Designing a Minibinder for a DUF1016 N-Terminal Domain

A surface that mixes aromatic and aliphatic side chains with positive charges and exposed backbone poses a double problem: a binder must cover the nonpolar groups while replacing the water that it strips from the polar ones. The DUF1016 N-terminal domain-containing protein from Capnocytophaga presented such a site to a helical minibinder of 83 residues. All structures were computed, and the effects on binding are predictions that no experiment has tested.

Target sequence: METLQKCIIDIKQILLQAQQKAYQATAFAMIEGFWRIGRRIVEEEQQGSIRANYGEQVIAQLSKELGKGFSKRTLWDYKKFYLTFPNIEDCAHMCAQLTWSHIRLIMRVESNQARDYYLQETAQQHWSVRTLERNINTLSSFCY

Starting binder sequence: MTDDEKFKEIKEEMRKKYEELLEEVKKKTTEDDQDDVITELMEVAFKKMAEVGELFKDDPNFEKYKKEHDELYNKYLEEMKKI

The binder met the target through its second and third helices. Each variant was made from the baseline, meaning the best design up to that point, and compared with it.

His69Tyr, in helix 3, ranked higher and became the baseline. The histidine had formed a hydrogen bond with target Tyr23, whereas the new tyrosine only grazed it, and binder Asp32 also lost its salt bridge to target Arg73. These contacts did not explain the improvement.

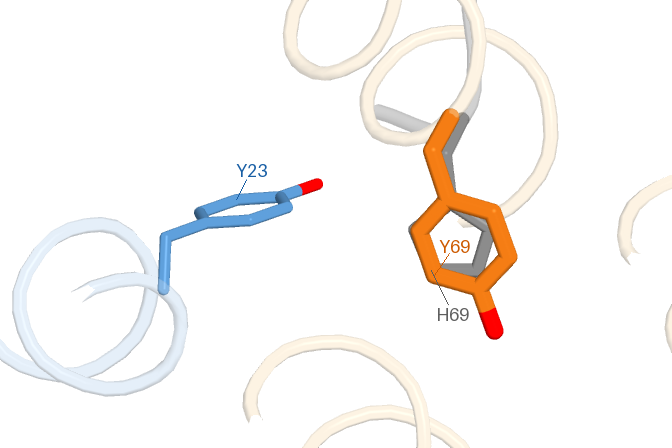
His69Tyr beside target Tyr23, with the old side chain in gray, the new one in orange and target residues in blue. Dashes in these pictures mark polar contacts in a single prediction; the description keeps to bonds found in a majority of the models.

The double mutation Gln34Met/Asp35Ala, in helix 2, ranked lower. Gln34 had been hydrogen-bonded to target Lys68, while Asp35 had bonded to the backbone of target Gly69 and Ser71 and to the Ser71 and Thr74 side chains. The replacements merely rested against Lys68 and Gly69, respectively. Lost polar partners probably accounted for the decline, though the cost could not be divided between the mutations.

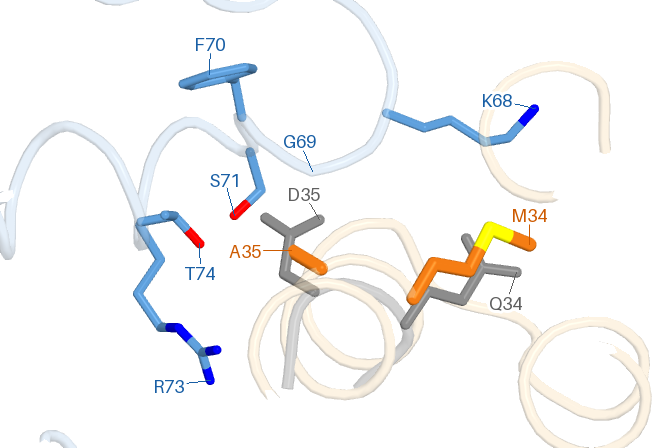
Gln34Met/Asp35Ala with target Lys68, Gly69, Ser71 and Thr74.

Val52Glu, near the end of helix 2, was far inferior by the score. Valine had lain against target Tyr23, and with glutamate the binder could not be placed reliably on the target. A carboxylate is costly to remove from water, which may have made it unsuitable for this nonpolar contact.

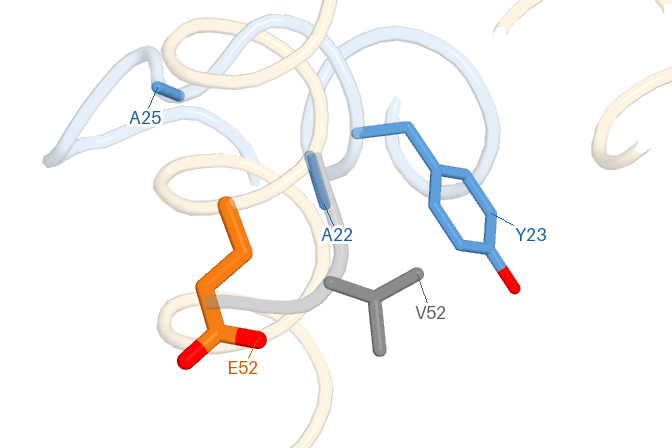
Val52Glu superimposed on the earlier design's pose, near target Ala22, Tyr23 and Ala25.

Gln34Lys ranked worse. It replaced the hydrogen bond to target Lys68 with a positive charge close to that residue's own. Binder Glu31 gained a salt bridge to Lys68, but binder Ile38 lost contact with it. Repulsion and the missing bond presumably outweighed the new ion pair.

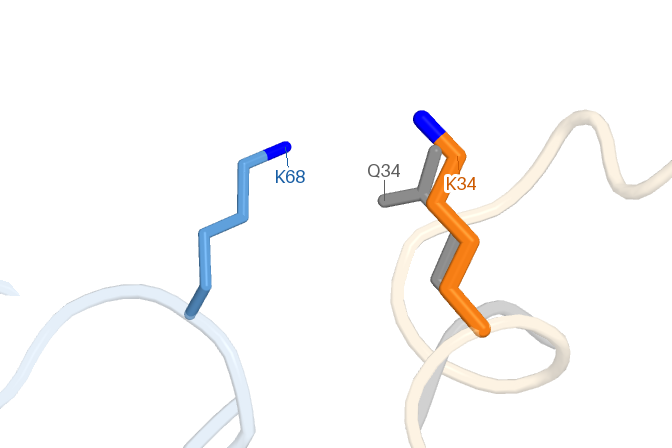
Gln34Lys beside target Lys68.

With Glu43Leu, midway along helix 2, the design ranked much lower. Glutamate had touched target Met30 and Thr99 and accepted a hydrogen bond from the Trp100 backbone. Leucine reached target Met30, Phe34 and Trp100 but could not form that bond, and binder Met42 and Phe46 lost their contacts with target Phe34 and Ala29, respectively. Nonpolar contact was apparently a poor substitute for satisfying the backbone.

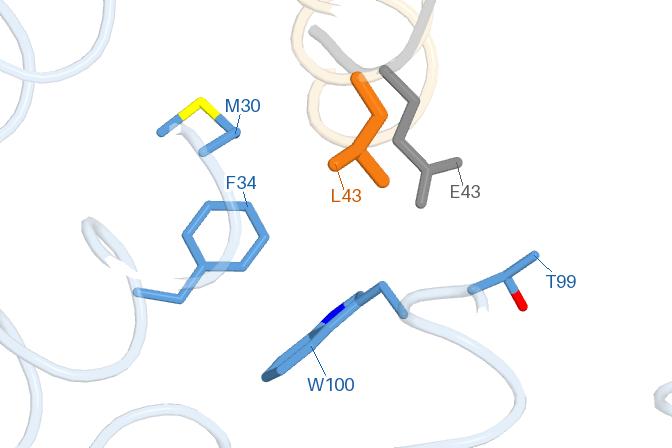
Glu43Leu among target Met30, Phe34, Thr99 and Trp100.

Asp35Leu ranked far worse. The aspartate's hydrogen bonds to target Gly69, Ser71 and Thr74 gave way to a model with no dependable binding position. Leucine resembles aspartate in shape but cannot accept hydrogen bonds, suggesting that filling the space was not enough.

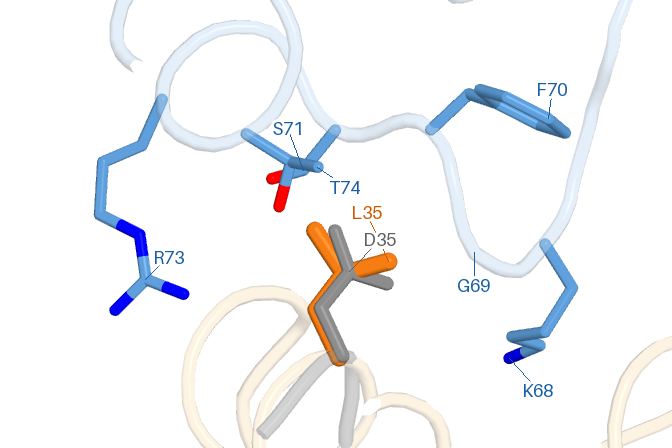
Asp35Leu overlaid on the earlier design's pose, with target Gly69, Ser71 and Thr74.

Met49Leu/Phe62Met, which altered helices 2 and 3 together, was greatly inferior by the score. Met49 had lain across target Gln19, Ala22 and Tyr23, and Phe62 had just brushed Tyr23. Neither replacement touched the target consistently. Binder Phe46, Ala50 and Val52 also lost interactions, so the whole patch seemed to loosen, although this variant alone could not show which mutation was responsible.

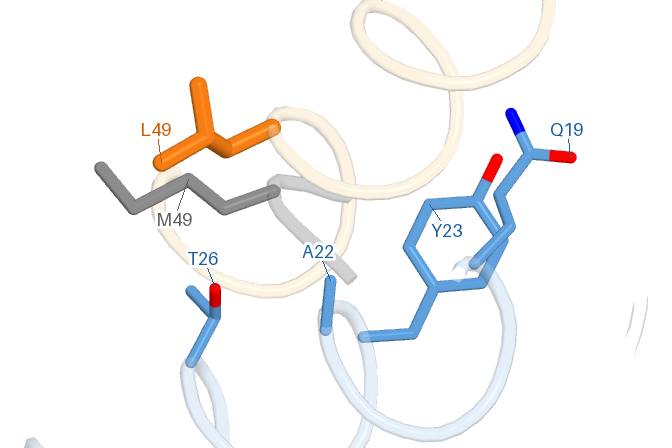
Met49Leu near target Gln19, Ala22, Tyr23 and Thr26.

Asp35Met ranked much lower than the baseline. As with leucine, the model gave no trustworthy arrangement of the complex. Even a flexible nonpolar chain seemed unable to stand in for the carboxylate at target Gly69, Ser71 and Thr74.

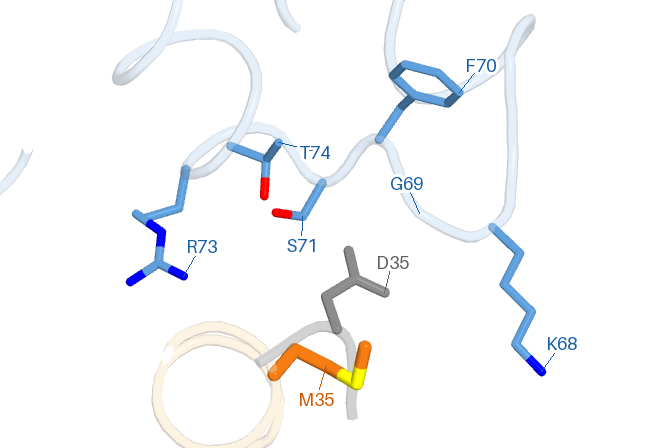
Asp35Met with target Gly69, Ser71 and Thr74.

Lys81His, at the end of helix 3, left the ranking about the same and was not retained. Histidine kept lysine's contact with target Lys68 and added a hydrogen bond to its backbone, while binder Asn74 gained one to target Gln19. Additional bonds thus did not guarantee a better design.

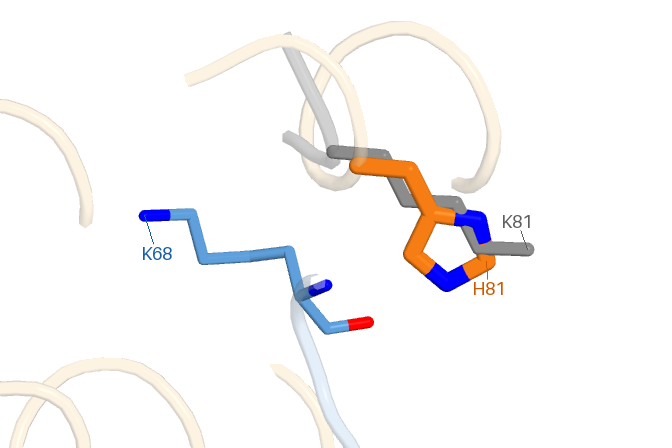
Lys81His beside target Lys68.

Thr39Ile, in helix 2, proved superior by the score and joined Tyr69 in the baseline. Both threonine and isoleucine sat against target Phe34 and Trp100. Isoleucine keeps threonine's branched shape but replaces the hydroxyl with a larger hydrocarbon group, which probably suited these aromatic rings better.

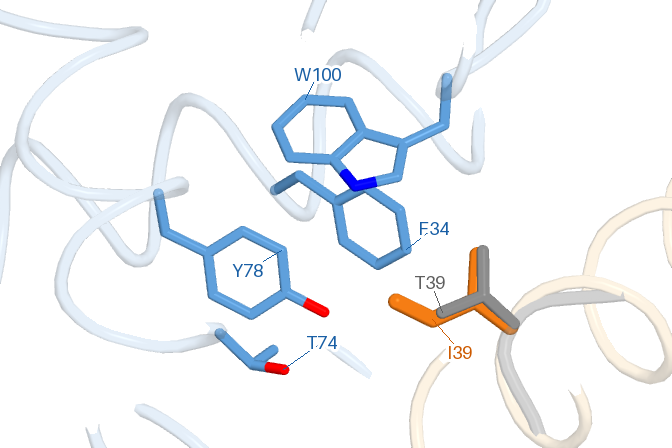
Thr39Ile among target Phe34, Thr74, Tyr78 and Trp100.

Asp35Gln ranked far lower, and the binder's placement was again uncertain. Glutamine can form hydrogen bonds, but it is longer than aspartate and uncharged. Taken with the other replacements, this suggested that the donors at target Gly69, Ser71 and Thr74 favored a short carboxylate over polarity in general.

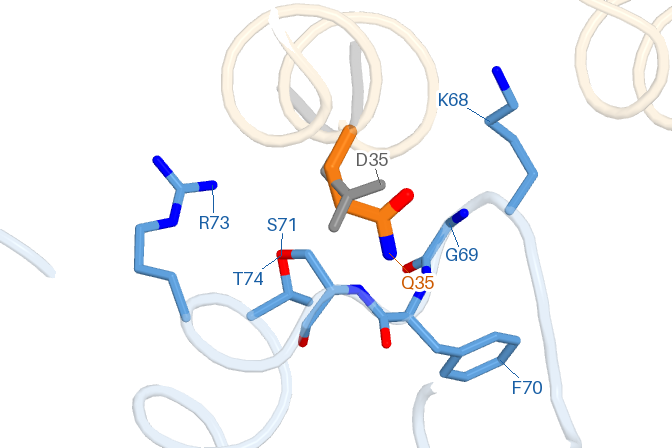
Asp35Gln superimposed on the earlier design's pose, with target Gly69, Ser71 and Thr74.

Met49Leu on its own ranked worse. Leucine failed to hold methionine's contacts with target Gln19, Ala22 and Tyr23. Binder Ala50 also lost its backbone hydrogen bond to Ala22, and binder Val52 its contact with Tyr23. The longer, unbranched methionine probably reached a surface that leucine could not, helping to seat its neighbors.

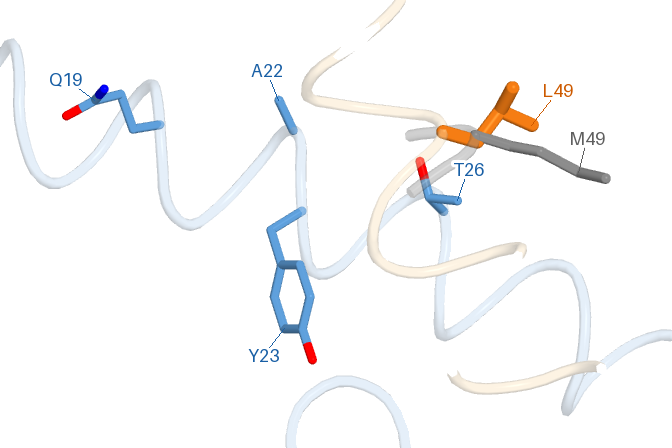
Met49Leu alongside target Gln19, Ala22, Tyr23 and Thr26.

Phe62Met alone ranked about level with the baseline and was set aside. Either side chain made only glancing contact with target Tyr23. This pointed to Met49Leu as the main liability in the earlier pair, although that pair, built on a different baseline, had fallen further than Met49Leu alone.

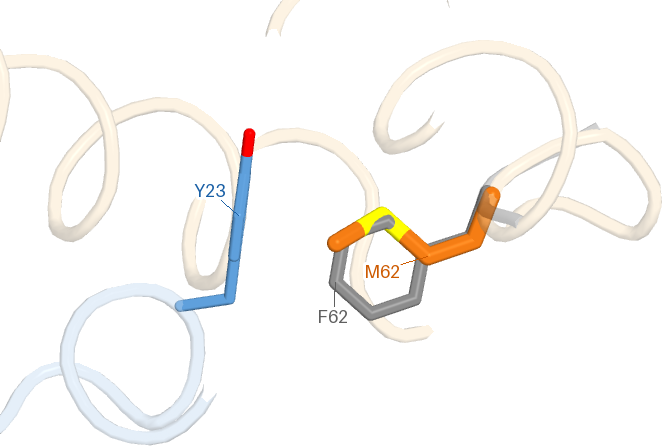
Phe62Met near target Tyr23.

Ala50Lys/Glu54Lys, toward the end of helix 2, ranked better, and both mutations were carried forward. Lys50 preserved alanine's backbone hydrogen bond to target Ala22 and its contact with Ala25, and added a bond to the Ala25 backbone. Position 54 only skimmed Ala25 before and after, while binder Asn74 gained a bond to target Gln19. The new Lys50 bond was a plausible contributor, but neither mutation was tested separately.

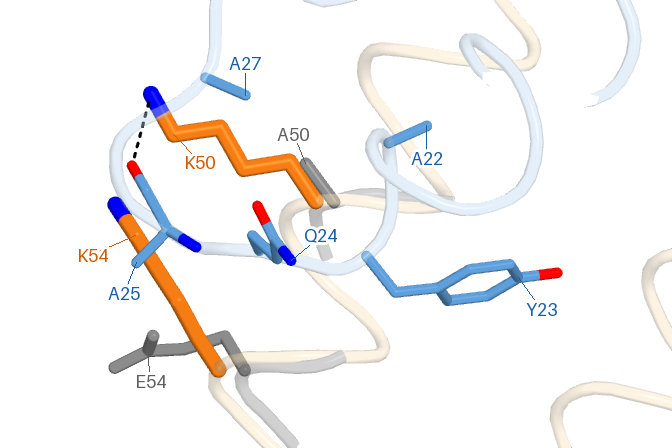
Ala50Lys/Glu54Lys with target Ala22, Tyr23, Gln24, Ala25 and Ala27.

Gly53Phe, also in helix 2, was markedly inferior by the score. Glycine had been in faint contact with target Tyr23, and phenylalanine left the model without a credible docking position. There may have been no room for a ring where the helix passed the target.

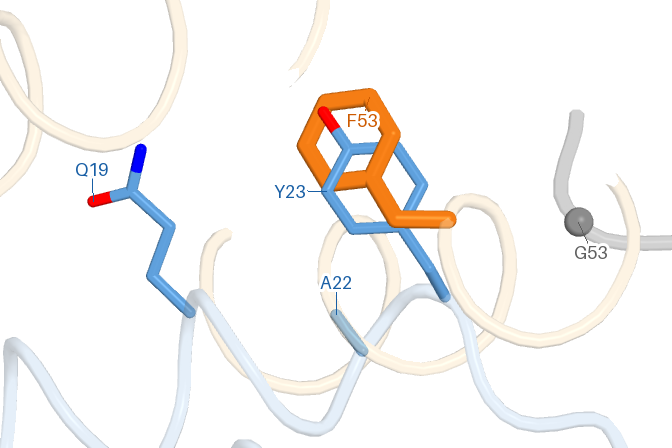
Gly53Phe overlaid on the earlier design's pose, near target Gln19, Ala22 and Tyr23.

Lys66Met, in helix 3, ranked far worse. Like lysine, methionine lay against target Tyr23 and hydrogen-bonded to it through the binder's backbone. Elsewhere, the bonds from binder Lys50 to target Ala25 and from binder Asn74 to target Gln19 disappeared. The unchanged local contacts offered no explanation for so large a drop.

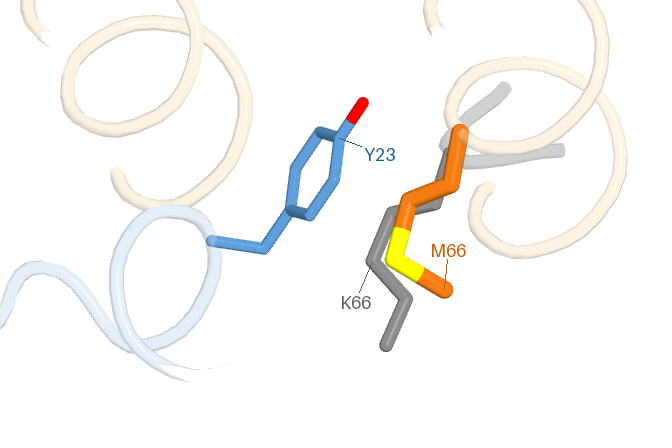
Lys66Met beside target Tyr23.

Glu51Leu, in helix 2, made no appreciable difference to the ranking and was not adopted. Neither side chain had a lasting contact with the target, so the added hydrophobicity presumably had nothing to act on.

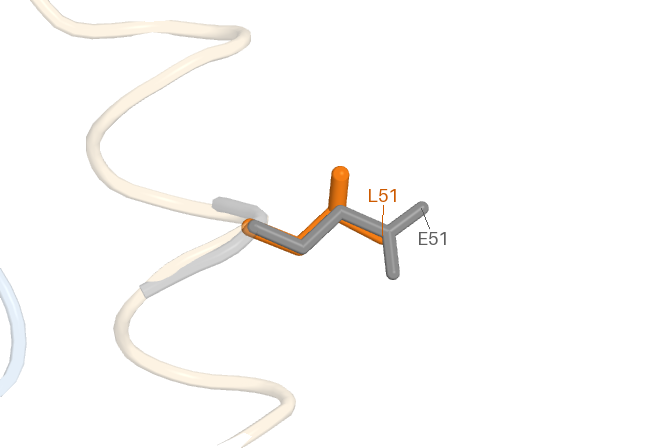
Glu51Leu, with no target residue near enough to be drawn.

Glu43Phe ranked lower. Phenylalanine maintained the contacts with target Met30 and Thr99 but gave up the hydrogen bond to the Trp100 backbone. The bonds from binder Lys50 to target Ala25 and from binder Asn74 to target Gln19 were lost as well. The decline was smaller than with leucine, but both results suggested a need for an acceptor at position 43.

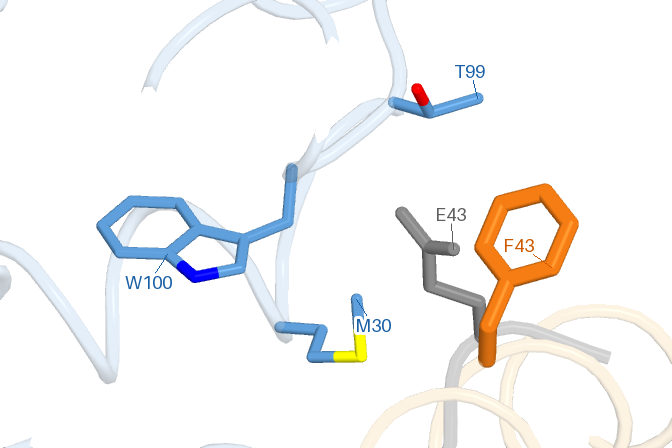
Glu43Phe with target Met30, Thr99 and Trp100.

The best design overall carried Thr39Ile/Ala50Lys/Glu54Lys/His69Tyr. It ranked far higher than the starting binder, and its interface was predicted with confidence.

Final binder sequence: MTDDEKFKEIKEEMRKKYEELLEEVKKKTTEDDQDDVIIELMEVAFKKMKEVGKLFKDDPNFEKYKKEYDELYNKYLEEMKKI

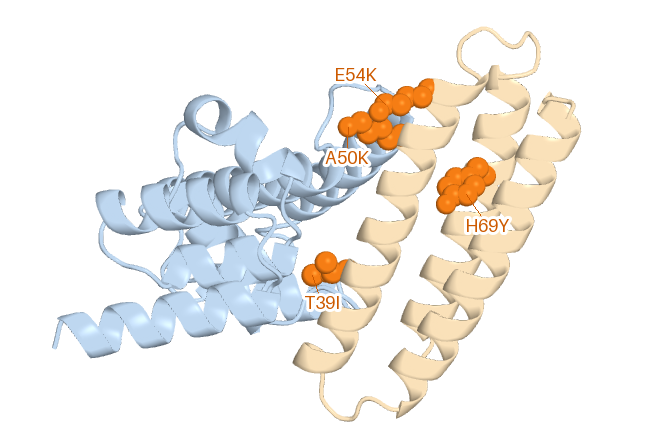
The final complex, with the target in pale blue, the binder in pale orange and side chains that differ from the start as orange spheres.

For this target, the predictions favored a nonpolar face on helix 2 supported by precisely placed polar groups. Binder position 39 preferred isoleucine to threonine against target Phe34 and Trp100, and position 49 preferred methionine to leucine across target Gln19, Ala22 and Tyr23. Val52 supplied a small nonpolar partner for target Tyr23. Binder Met42 and Phe46 covered the area around target Met30, but were never varied.

Among the binder's polar residues, the predictions most strongly favored Asp35, a short carboxylate facing target Gly69, Ser71 and Thr74. They also favored Glu43 as an acceptor for the target's Trp100 backbone and neutral Gln34 beside target Lys68. Lys66, Tyr69 and the Lys50/Lys54 pair were preferred for less certain reasons. Binder Asp36, paired with target Arg73 and Arg104, and Asp70, bonded to target Gln19 and Tyr23, went untested.

The models argued against replacing binder Asp35, Glu43 or Lys66 with hydrophobic residues, and against a positive charge at position 34, a carboxylate at 52, or a bulky ring at 53. The substitutions tried at 51, 62 and 81 made little predicted difference on their own.